What makes an antibody bind this IS110 family transposase better? A mutation-by-mutation walkthrough

The target is an IS110 family transposase from bacteria, and the binder is an antibody Fv, with residues counted sequentially along each chain.

Target sequence: MIYVEIDIAKDKHDCYIVTSDGVFISDNLRITNTLEGFNTLHSIISSNCQVASDVRIGLEATGHYGINLENFLRTKGYQLTIFNPLAVASFRKS
Starting binder, heavy and light chains: VH: QVQLVQSGGGLVKPGGSLRLSCAASGFTLSFYDMSWIRQAPGKGLEWVSDIKTPGGSTEYADFVKGRLTISRDNVKNSMYLHMNSLRVEDTAVYYCARSGFAFDVWGQGTLVTVSA VL: EIVMTQSPGTLSLSPGETATLSCRASQMDEEIMVAWYQQRRGQAPRLLIYGISMRNTDTPDRFRGSGSGTDFILTISRLEPEDFAVYYCQYFRRYGPTFGQGTKLEIK

Backbone model:
């Protein structure tokens, strides 16, 4: 299992990628809010797993800045959950 | 710099076979979704097939009906379109492209001509 | 399955004018992702717009995408000679993208 947490911003997104065993694949990935940035995230996730259904992604619900990234990720077969900032913290702890 | 370089086209008779090649540089091909798109002379663009990551699952347009097979070779950083039982209507320029929800990197195109 | 229908088939304009190219999806899809491509004669297509309205790297700001529901528009302001080409819209779904049939933008 791969868990991805994404902090949404206007121009950039901060991504945290961790295994179910708690090992960070990345804790400092920053992507631009562009197709190039989205593809970079996808390439890093896909290099670390065998099947898309083993990936769970949590996105912070901060207005409309994340809509394009969300739509991109839905086309890849990842399991997405949209949370407010407090819900994202609870998701990570669970 | 990111690019896709194609090879392997040509003239073939109906019922014949070809293998198209698409080599990537500047990125690791197997970490991205990849597609084949074709364009018949004087016609529009038509999606043919893709190979997805992770897992390498494949999908084909209905008109392919098992005649065309997409594959990739991670050592050569390349993907292929294996074309069998070719028909005159398969005559087109074939493009490889890196996909997301859009095709952001395209190969230069390879002409396949199927003629008696 | 979703069919993308472009209009007009051919648009004849002069440099400096504004082109408006339409693309219509055959069904409503709330997760629709639309892209626009330019193809100059003898060249591979290149991506201009993705995600309905996002410009790709190196796409001039005179290219603007918009739309919602089933209706999508590419607007090209202050047409340059190099803008006279064929334009394709593309609908993407996880299991197979669909292209429109193209709009040829030709010099008047």
């Amino acid at each position: 299992m791969i868990y991805v947490e994404i902090d949404i911003a206007k121009d950039k997104h901060d991504c945290y990628i961790v295994t179910s065993d708690g090992v960070f694949i990345s804790d400092n990935l920053r992507i631009t809010n562009t197709l190039e940035g989205f593809n970079t995230l996808h390439s890093i996730i896909s290099s670390n797993c065998q099947v898309a259904s083993d990936v769970r992604i949590g996105l912070e619900a901060t207005g409309h800045y994340g809509i394009n990234l969300e739509n991109f990720l839905r086309t890849k077969g990842y399991q997405l959950t949209i949370f407010n900032p407090l819900a994202v913290a609870s998701f990570r702890k669970s | 710099q990111v690019q896709l370089v194609q090879s392997g086209g040509g003239l073939v008779k109906p019922g014949g076979s070809l293998r198209l090649s698409c080599a990537a540089s500047g990125f690791t091909l197997s970490f991205y979704d990849m597609s084949w798109i074709r364009q018949a002379p004087g016609k529009g663009l038509e999606w043919v097939s893709d190979i997805k990551t992770p897992g390498g699952s494949t999908e084909y347009a209905d008109f392919v009906k098992g005649r065309l097979t997409i594959s990739r070779d991670n050592v050569k950083n390349s993907m292929y379109l294996h074309m069998n039982s070719l028909r005159v209507e398969d005559t087109a320029v074939y493009y490889c492209a890196r996909s997301g929800f859009a095709f952001d990197v395209w190969g230069q195109g390879t002409l396949v001509t199927v003629s008696a | 399955e979703i069919v993308m229908t472009q209009s007009p088939g051919t648009l004849s304009l002069s440099p400096g004018e504004t082109a408006t190219l339409s693309c219509r999806a055959s069904q409503m899809d709330e997760e629709i992702m639309v892209a626009w491509y330019q193809q100059r004669r003898g060249q591979a297509p290149r991506l201009l717009i993705y995600g309905i309205s996002m410009r790709n790297t190196d796409t001039p700001d005179r290219f603007r995408g918009s739309g919602s529901g089933t209706d999508f528009i590419l607007t090209i302001s202050r047409l340059e000679p190099e803008d006279f080409a064929v334009y394709y819209c593309q609908y993407f779904r996880r299991y197979g993208p669909t292209f429109g049939q193209g709009t040829k933008l030709e010099i008047k």

Every structure and every verdict on binding below is a computer prediction, with no lab measurement behind it.

Trial 1 pairs heavy-chain G to F at position 100 with light-chain Y to V at position 50. G100, in CDR-H3, lightly brushes target N39, F72 and K76. Y50, a framework residue just before CDR-L2, rests on target T34 and L35 and hydrogen-bonds to the backbone of L35. Swapping in both mutations is predicted to leave a much weaker binder, so the incumbent stays. The model no longer settles on a reliable interface, so there are no new contacts to compare. A likely factor is size: phenylalanine is far bulkier than the glycine it replaces.

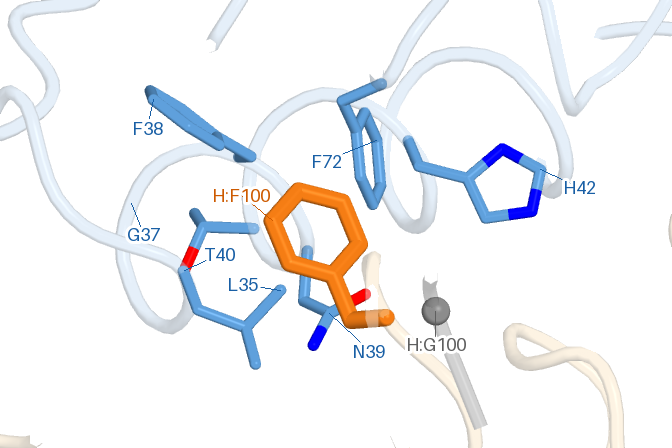
Heavy-chain G to F at position 100, laid onto the earlier design's pose, with the old residue in gray, the new side chain in orange and target residues including N39, H42 and F72 in blue. Each close-up shows one of several predicted models, with close polar atoms joined by dashes; a bond that most other predictions lack is treated as absent in the text.

Trial 2 takes heavy-chain D to L at position 104 together with light-chain R to E at position 94. D104, in CDR-H3, sits against target L35 and hydrogen-bonds to N39. R94, in CDR-L3, lies along target T75, K76 and G77 and hydrogen-bonds to the backbone of T75. Predicted binding strength for this pair seems far lower than for the incumbent, which is kept. Again no dependable interface is modelled. Leucine cannot hydrogen-bond to N39 through its side chain, which may be part of the problem.

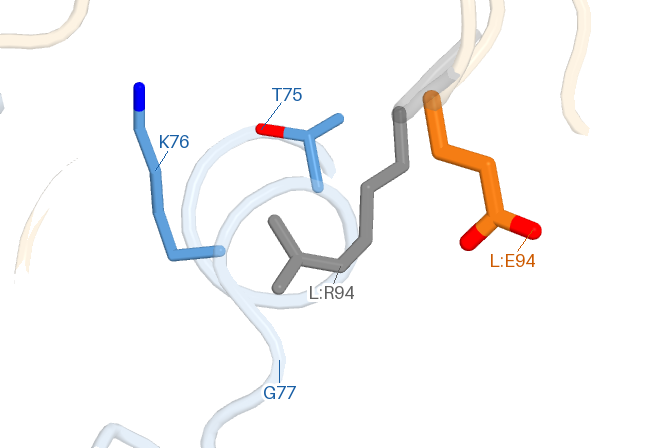
Light-chain R to E at position 94, with target T75, K76 and G77.

Trial 3 returns to the same two positions with milder mutations: heavy-chain D to S at 104 and light-chain R to K at 94. The old contacts are those just described. When the two are introduced into the incumbent, predicted binding is weakened, though less drastically, and the incumbent stands. S104 only grazes target L35 and N39, and K94 holds no lasting contact with the target. Serine is smaller than aspartate and uncharged, which probably explains its lighter touch.

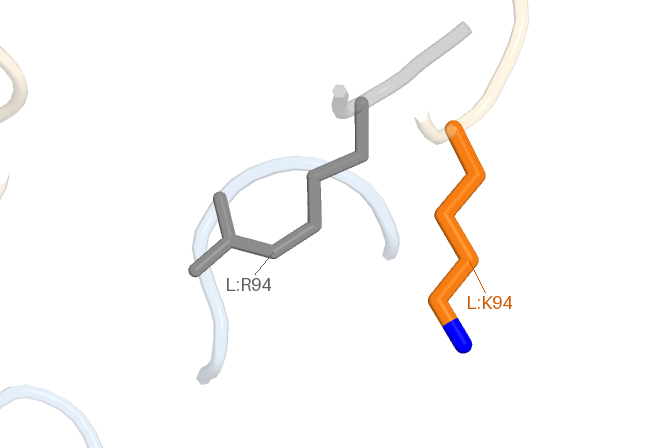
Light-chain R to K at position 94, with the old binder laid onto the new pose and no target residue close enough to be drawn.

Trial 4 combines heavy-chain Y to H at position 32 with light-chain M to H at position 54. Y32, in CDR-H1, sits against target N39 and S43. M54, in CDR-L2, just reaches target N33 and N68. The pair is predicted to leave binding essentially unchanged, and the incumbent is retained. H32 keeps both of the tyrosine's contacts, while H54 hydrogen-bonds to the backbone of target N33. Histidine is also a flat aromatic ring, which may be why it substitutes for tyrosine so smoothly here.

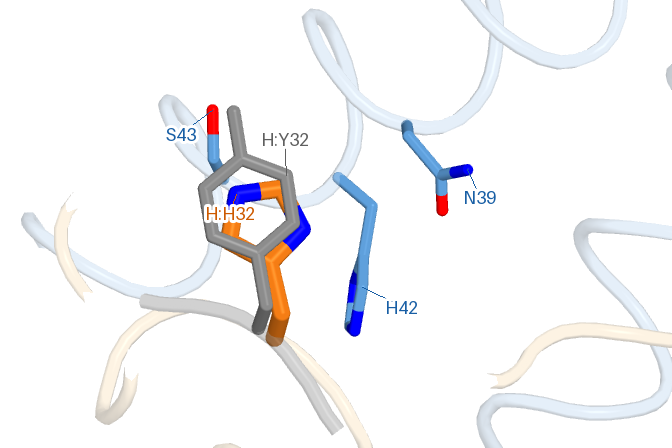
Heavy-chain Y to H at position 32, with target N39, H42 and S43.

Trial 5 has heavy-chain G to E at position 100 and light-chain M to I at position 54. These are the glycine near target N39, F72 and K76, and the methionine near N33 and N68. Versus the incumbent, this variant is predicted to bind much worse, and it is dropped. No trustworthy interface comes out of the model. Glutamate's negative charge might have been expected to suit K76, so its bulk at a glycine position is the likelier trouble.

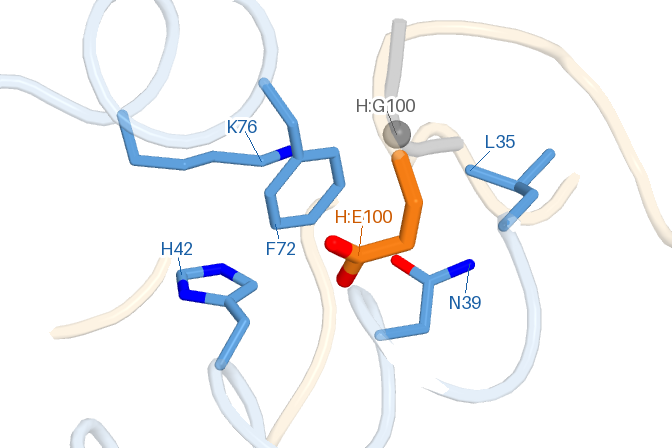
Heavy-chain G to E at position 100, laid onto the earlier design's pose, with target residues including N39, F72 and K76.

Trial 6 joins heavy-chain T to I at position 53 with light-chain R to Y at position 94. T53, in CDR-H2, sits against target H42 and S46; R94 has the T75, K76 and G77 contacts described earlier. Swapping in both is predicted to leave a weaker binder, so the incumbent stays. I53 keeps the threonine's contacts, but Y94 finds no stable partner. Hydrogen bonds from the backbones of heavy-chain F31 and G55, to target S46 and Q50, also vanish, as does Y32's contact with S43. Tyrosine lacks arginine's positive charge and long, flexible reach, a plausible reason for the lost light-chain contacts.

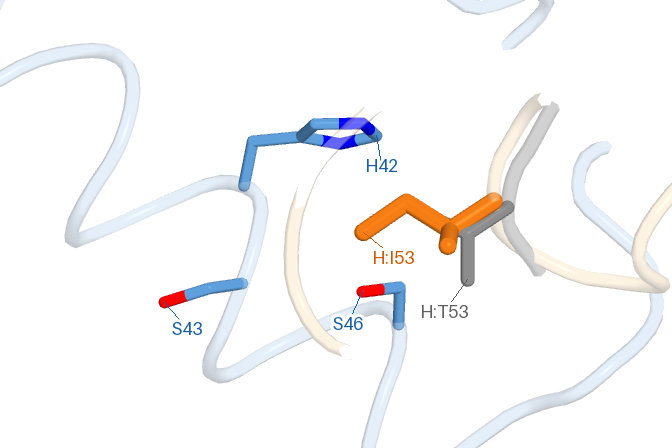
Heavy-chain T to I at position 53, with target H42, S43 and S46.

Trial 7 repeats heavy-chain G to E at position 100, now with heavy-chain F to I at position 101. F101, in CDR-H3, nestles against target L35, F38, N71 and F72. Predicted binding strength seems far lower than for the incumbent, which remains. The model gives no firm interface. Isoleucine is greasy but has no aromatic ring, and that may matter beside F38 and F72, although G100E could account for the drop too.

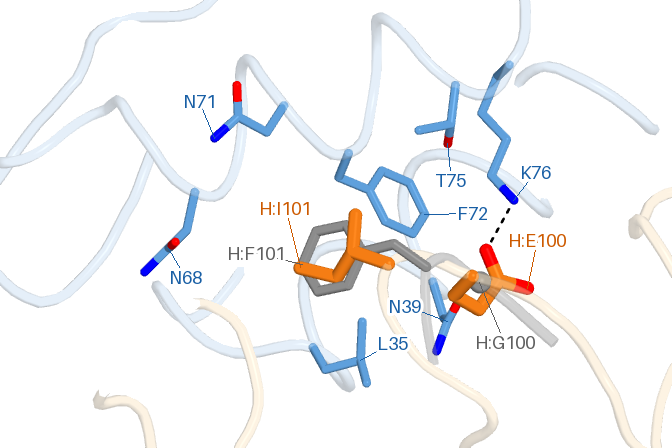
Heavy-chain G to E at position 100 and F to I at position 101, with target residues including L35, N71, F72 and K76.

Trial 8 puts heavy-chain D to R at position 33 alongside heavy-chain F to A at position 101. D33, in CDR-H1, forms a salt bridge with target K76 and hydrogen-bonds to H42; F101 has the contacts just listed. With both introduced into the incumbent, predicted binding is weakened, and the incumbent is kept. The binder settles in a different pose, where the backbone of R33 hydrogen-bonds to target S47 and A101 merely skims S46. Arginine reverses the charge that faced K76, so repulsion may have helped shift the pose.

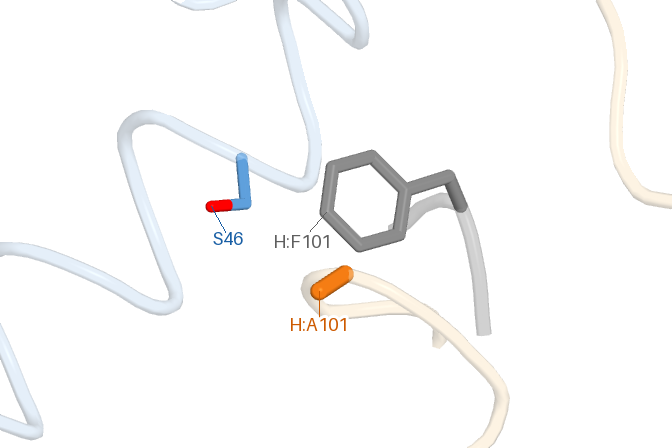
Heavy-chain F to A at position 101, with the old binder laid onto the new pose and target S46.

Trial 9 changes two aromatics: heavy-chain F to I at position 101 and light-chain F to L at position 92. F92, in CDR-L3, sits on target T75. This double mutation is predicted to weaken binding greatly, and the incumbent holds. No reliable interface is modelled. Both replacements are greasy but not aromatic, so the loss of ring surface is a reasonable suspect, with no way to split the blame.

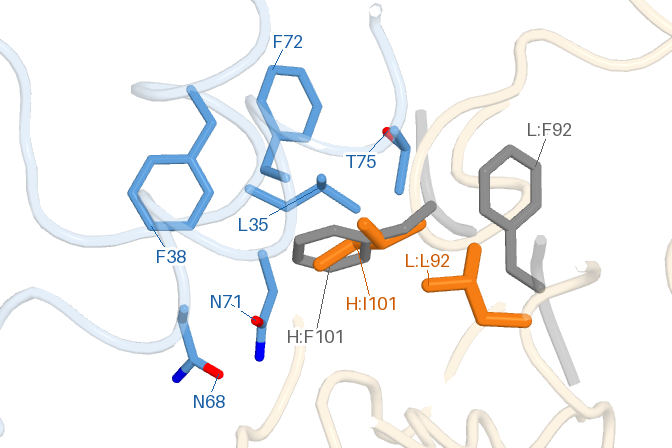
Heavy-chain F to I at position 101 and light-chain F to L at position 92, with target residues including L35, N71, F72 and T75.

Trial 10 brings heavy-chain T to D at position 53 and heavy-chain G to S at position 100. T53 covers target H42 and S46, and G100 brushes N39, F72 and K76. Versus the incumbent, the variant is predicted to bind worse, and it is not carried forward. S100 gains a hydrogen bond to target N39, but D53 only skims H42 and K76. Around them, F31 and F101 pick up some contacts while F31 and Y32 both lose S43. Aspartate is charged and offers little greasy surface, which may explain its poorer packing.

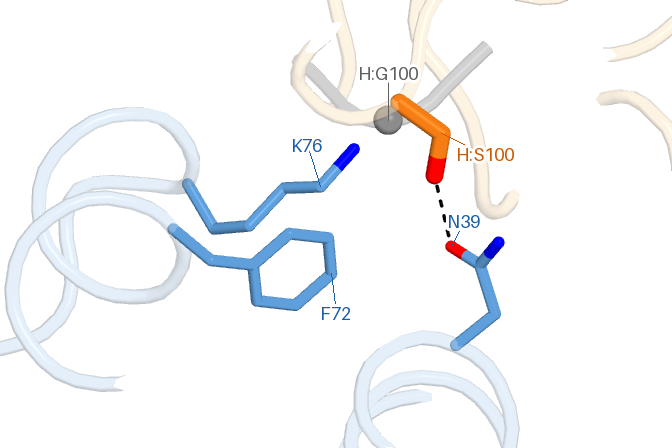
Heavy-chain G to S at position 100, with target N39, F72 and K76.

Trial 11 tests heavy-chain T to V at position 53 with light-chain Y to K at position 95. T53 is the residue on target H42 and S46; Y95, in CDR-L3, has no lasting contact with the target. Swapping in the pair is predicted to leave a stronger binder, and it becomes the new incumbent. V53 touches the same two residues, K95 still touches nothing steadily, and heavy-chain Y32 gains a hydrogen bond to target S43. The contacts explain little beyond that; valine's greasier side chain may simply suit a packing position.

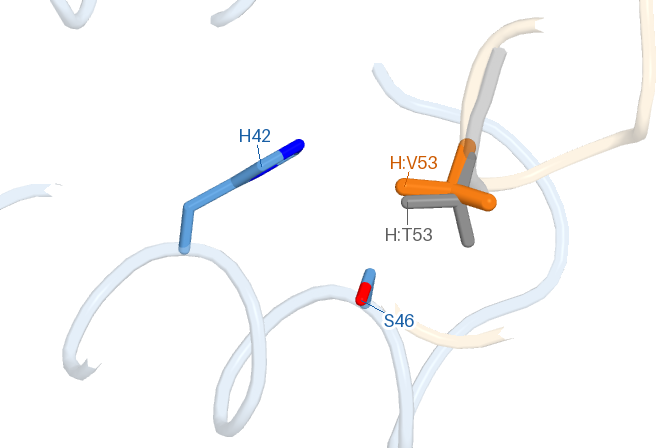
Heavy-chain T to V at position 53, with target H42 and S46.

Trial 12 moves to the light chain, with M to H at position 33 and Y to L at position 50. M33, in CDR-L1, sits against target N71, and Y50 holds T34 and L35. Predicted binding strength seems far lower than for the incumbent, which stays. The model offers no dependable interface. Leucine has no hydroxyl group, so it cannot replace the tyrosine side chain's hydrogen bond to L35, though M33H may share the blame.

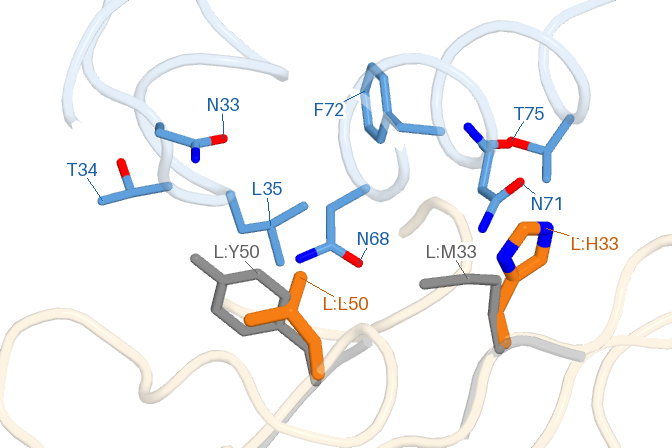
Light-chain M to H at position 33 and Y to L at position 50, with target residues including T34, L35 and N71.

Trial 13 sets heavy-chain F to T at position 31 beside heavy-chain P to W at position 54. F31, in CDR-H1, sits on target S43 and S47, with a backbone hydrogen bond to S46. P54, in CDR-H2, covers S46, C49, Q50, V51 and A52. When both are introduced, predicted binding is weakened, and the incumbent stays. W54 actually adds H42, Y78 and a hydrogen bond to the backbone of K76, whereas T31 keeps only S43. Hydrogen bonds from Y32 to S43 and from D33 to H42 disappear. Threonine's small side chain may leave the phenylalanine's place underfilled.

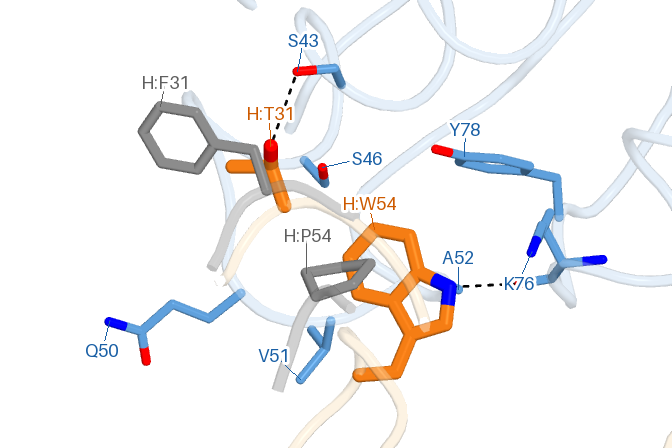
Heavy-chain F to T at position 31 and P to W at position 54, with target residues including S43, S46, Q50 and Y78.

Trial 14 tries heavy-chain F to N at position 31 with heavy-chain P to I at position 54, replacing the same two residues. The pair is predicted to weaken binding, and the incumbent remains. N31 still sits on target S43 and S47, with backbone hydrogen bonds to H42 and S46. I54 rests on Q50, A52 and Y78, and light-chain R94 hydrogen-bonds to the backbones of T75 and K76. Y32 and D33 again lose their hydrogen bonds to S43 and H42. The contacts don't clearly account for the drop; asparagine's polarity in place of a greasy ring is one possibility.

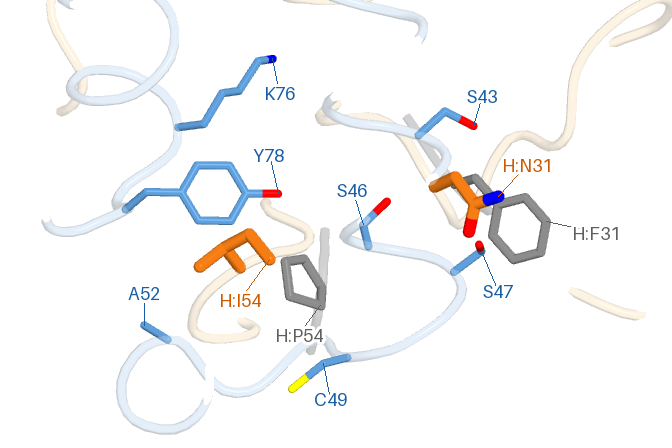
Heavy-chain F to N at position 31 and P to I at position 54, with target residues including S43, S47, A52 and Y78.

Trial 15 keeps F31 and pairs heavy-chain P to I at position 54 with heavy-chain A to G at position 102. A102, in CDR-H3, scarcely meets target L35. Versus the incumbent, this variant is predicted to bind much better, and it takes over as the new incumbent. I54 sits on target S46, Q50, A52 and Y78, while G102 has no steady contact. The backbones of S30 and F31 gain hydrogen bonds to Q50 and H42, although Y32 and D33 lose theirs to S43 and H42. Isoleucine's greasy side chain plausibly suits A52 and Y78, but the two mutations were never separated.

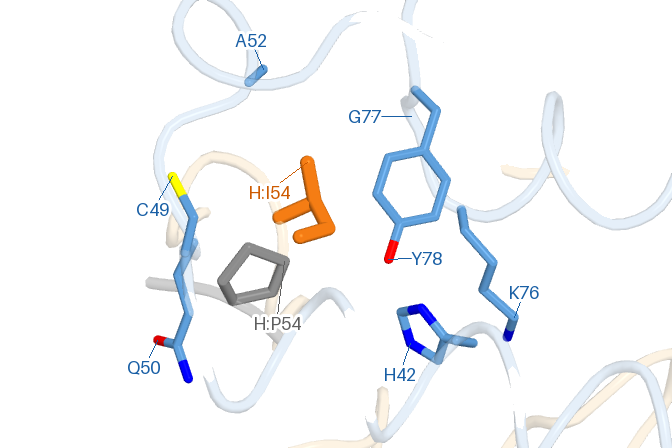
Heavy-chain P to I at position 54, with target residues including Q50, A52 and Y78.

Trial 16 swaps heavy-chain F to H at position 31 and heavy-chain F to Y at position 101. In this incumbent, F31 sits on target S43 and S47, with backbone hydrogen bonds to H42 and S46, and F101 sits on N71, F72 and T75. Swapping in both is predicted to leave a weaker binder, so the incumbent stays. H31 keeps every old contact and adds a hydrogen bond to S43; Y101 gains one to N71 but loses T75. The contact changes alone don't explain the result. Perhaps the added polar groups cost more than they return.

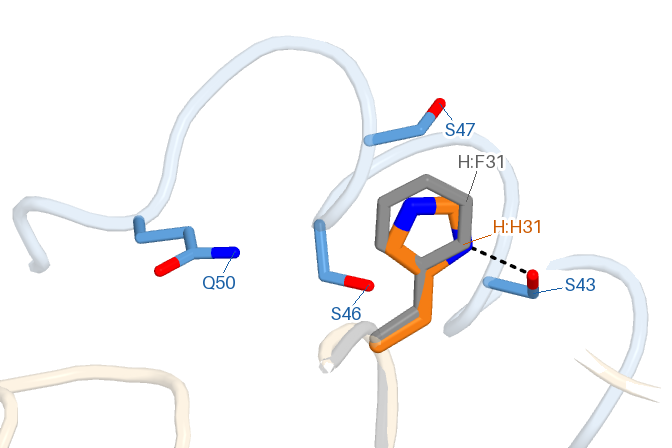
Heavy-chain F to H at position 31, with target S43, S46, S47 and Q50.

Trial 17 mutates heavy-chain D to N at position 33 and light-chain Y to K at position 50. D33 forms its salt bridge with target K76, and Y50 sits on L35 and hydrogen-bonds to its backbone. Predicted binding strength seems far lower than for the incumbent, which is kept. The pose changes: N33 now meets S47, with hydrogen bonds from both its backbone and its side chain, and K50 just grazes H42. Asparagine has no negative charge, so the salt bridge to K76 cannot form, which may have loosened the original pose.

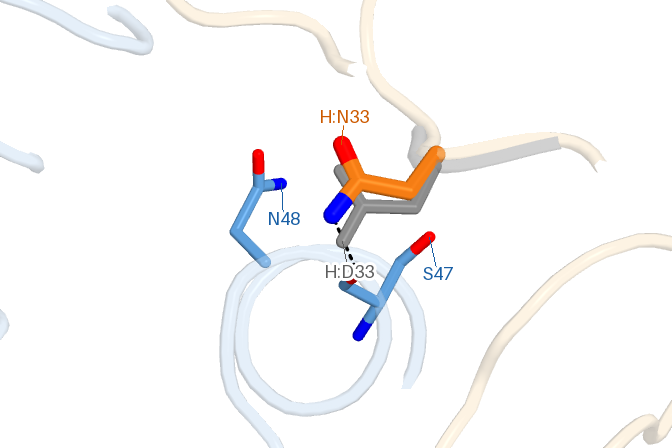
Heavy-chain D to N at position 33, with the old binder laid onto the new pose and target S47 and N48.

The best design overall is therefore the one from trial 15, predicted to bind much better than the starting antibody. It carries T53V, P54I and A102G in the heavy chain and Y95K in the light chain.

Best design, heavy and light chains: VH: QVQLVQSGGGLVKPGGSLRLSCAASGFTLSFYDMSWIRQAPGKGLEWVSDIKVIGGSTEYADFVKGRLTISRDNVKNSMYLHMNSLRVEDTAVYYCARSGFGFDVWGQGTLVTVSA VL: EIVMTQSPGTLSLSPGETATLSCRASQMDEEIMVAWYQQRRGQAPRLLIYGISMRNTDTPDRFRGSGSGTDFILTISRLEPEDFAVYYCQYFRRKGPTFGQGTKLEIK

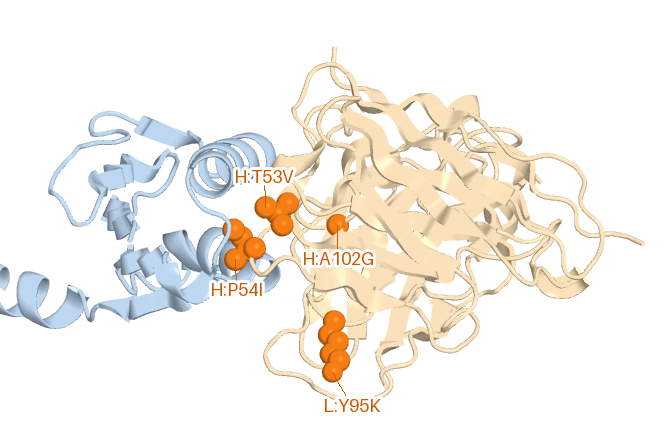
The whole final complex, with the target in pale blue, the binder in pale orange and the side chains that differ from the start as orange spheres.

So what does this target want from a binder? Since most mutations were tried in pairs, treat these as leanings in the predictions. They favor an acid at heavy-chain 33, facing target K76; arginine and asparagine there both came with a changed pose and weaker predicted binding. They favor aspartate at heavy-chain 104, beside L35 and N39, over leucine or serine. Phenylalanine looks best at heavy-chain 31, against S43 and S47, and at heavy-chain 101, near N71 and F72: every replacement tried, even an aromatic one, sat in a weaker variant.

In CDR-H2, the predictions favor compact greasy side chains: valine at 53, and isoleucine at 54 reaching A52 and Y78, provided F31 stays. Aspartate at 53 is best avoided. Keep glycine at heavy-chain 100, since phenylalanine and glutamate both appeared in collapsed predictions and even serine came in a weaker pair.

On the light chain, keep Y50 for L35 and R94 for the stretch from T75 to G77; no substitute held those contacts. M33 and F92 also look worth keeping, though each was tested only once, alongside another risky mutation. Heavy-chain 32 seems more forgiving, as histidine kept the tyrosine's contacts there. Finally, don't just count contacts: several variants gained hydrogen bonds and were still predicted to bind less well.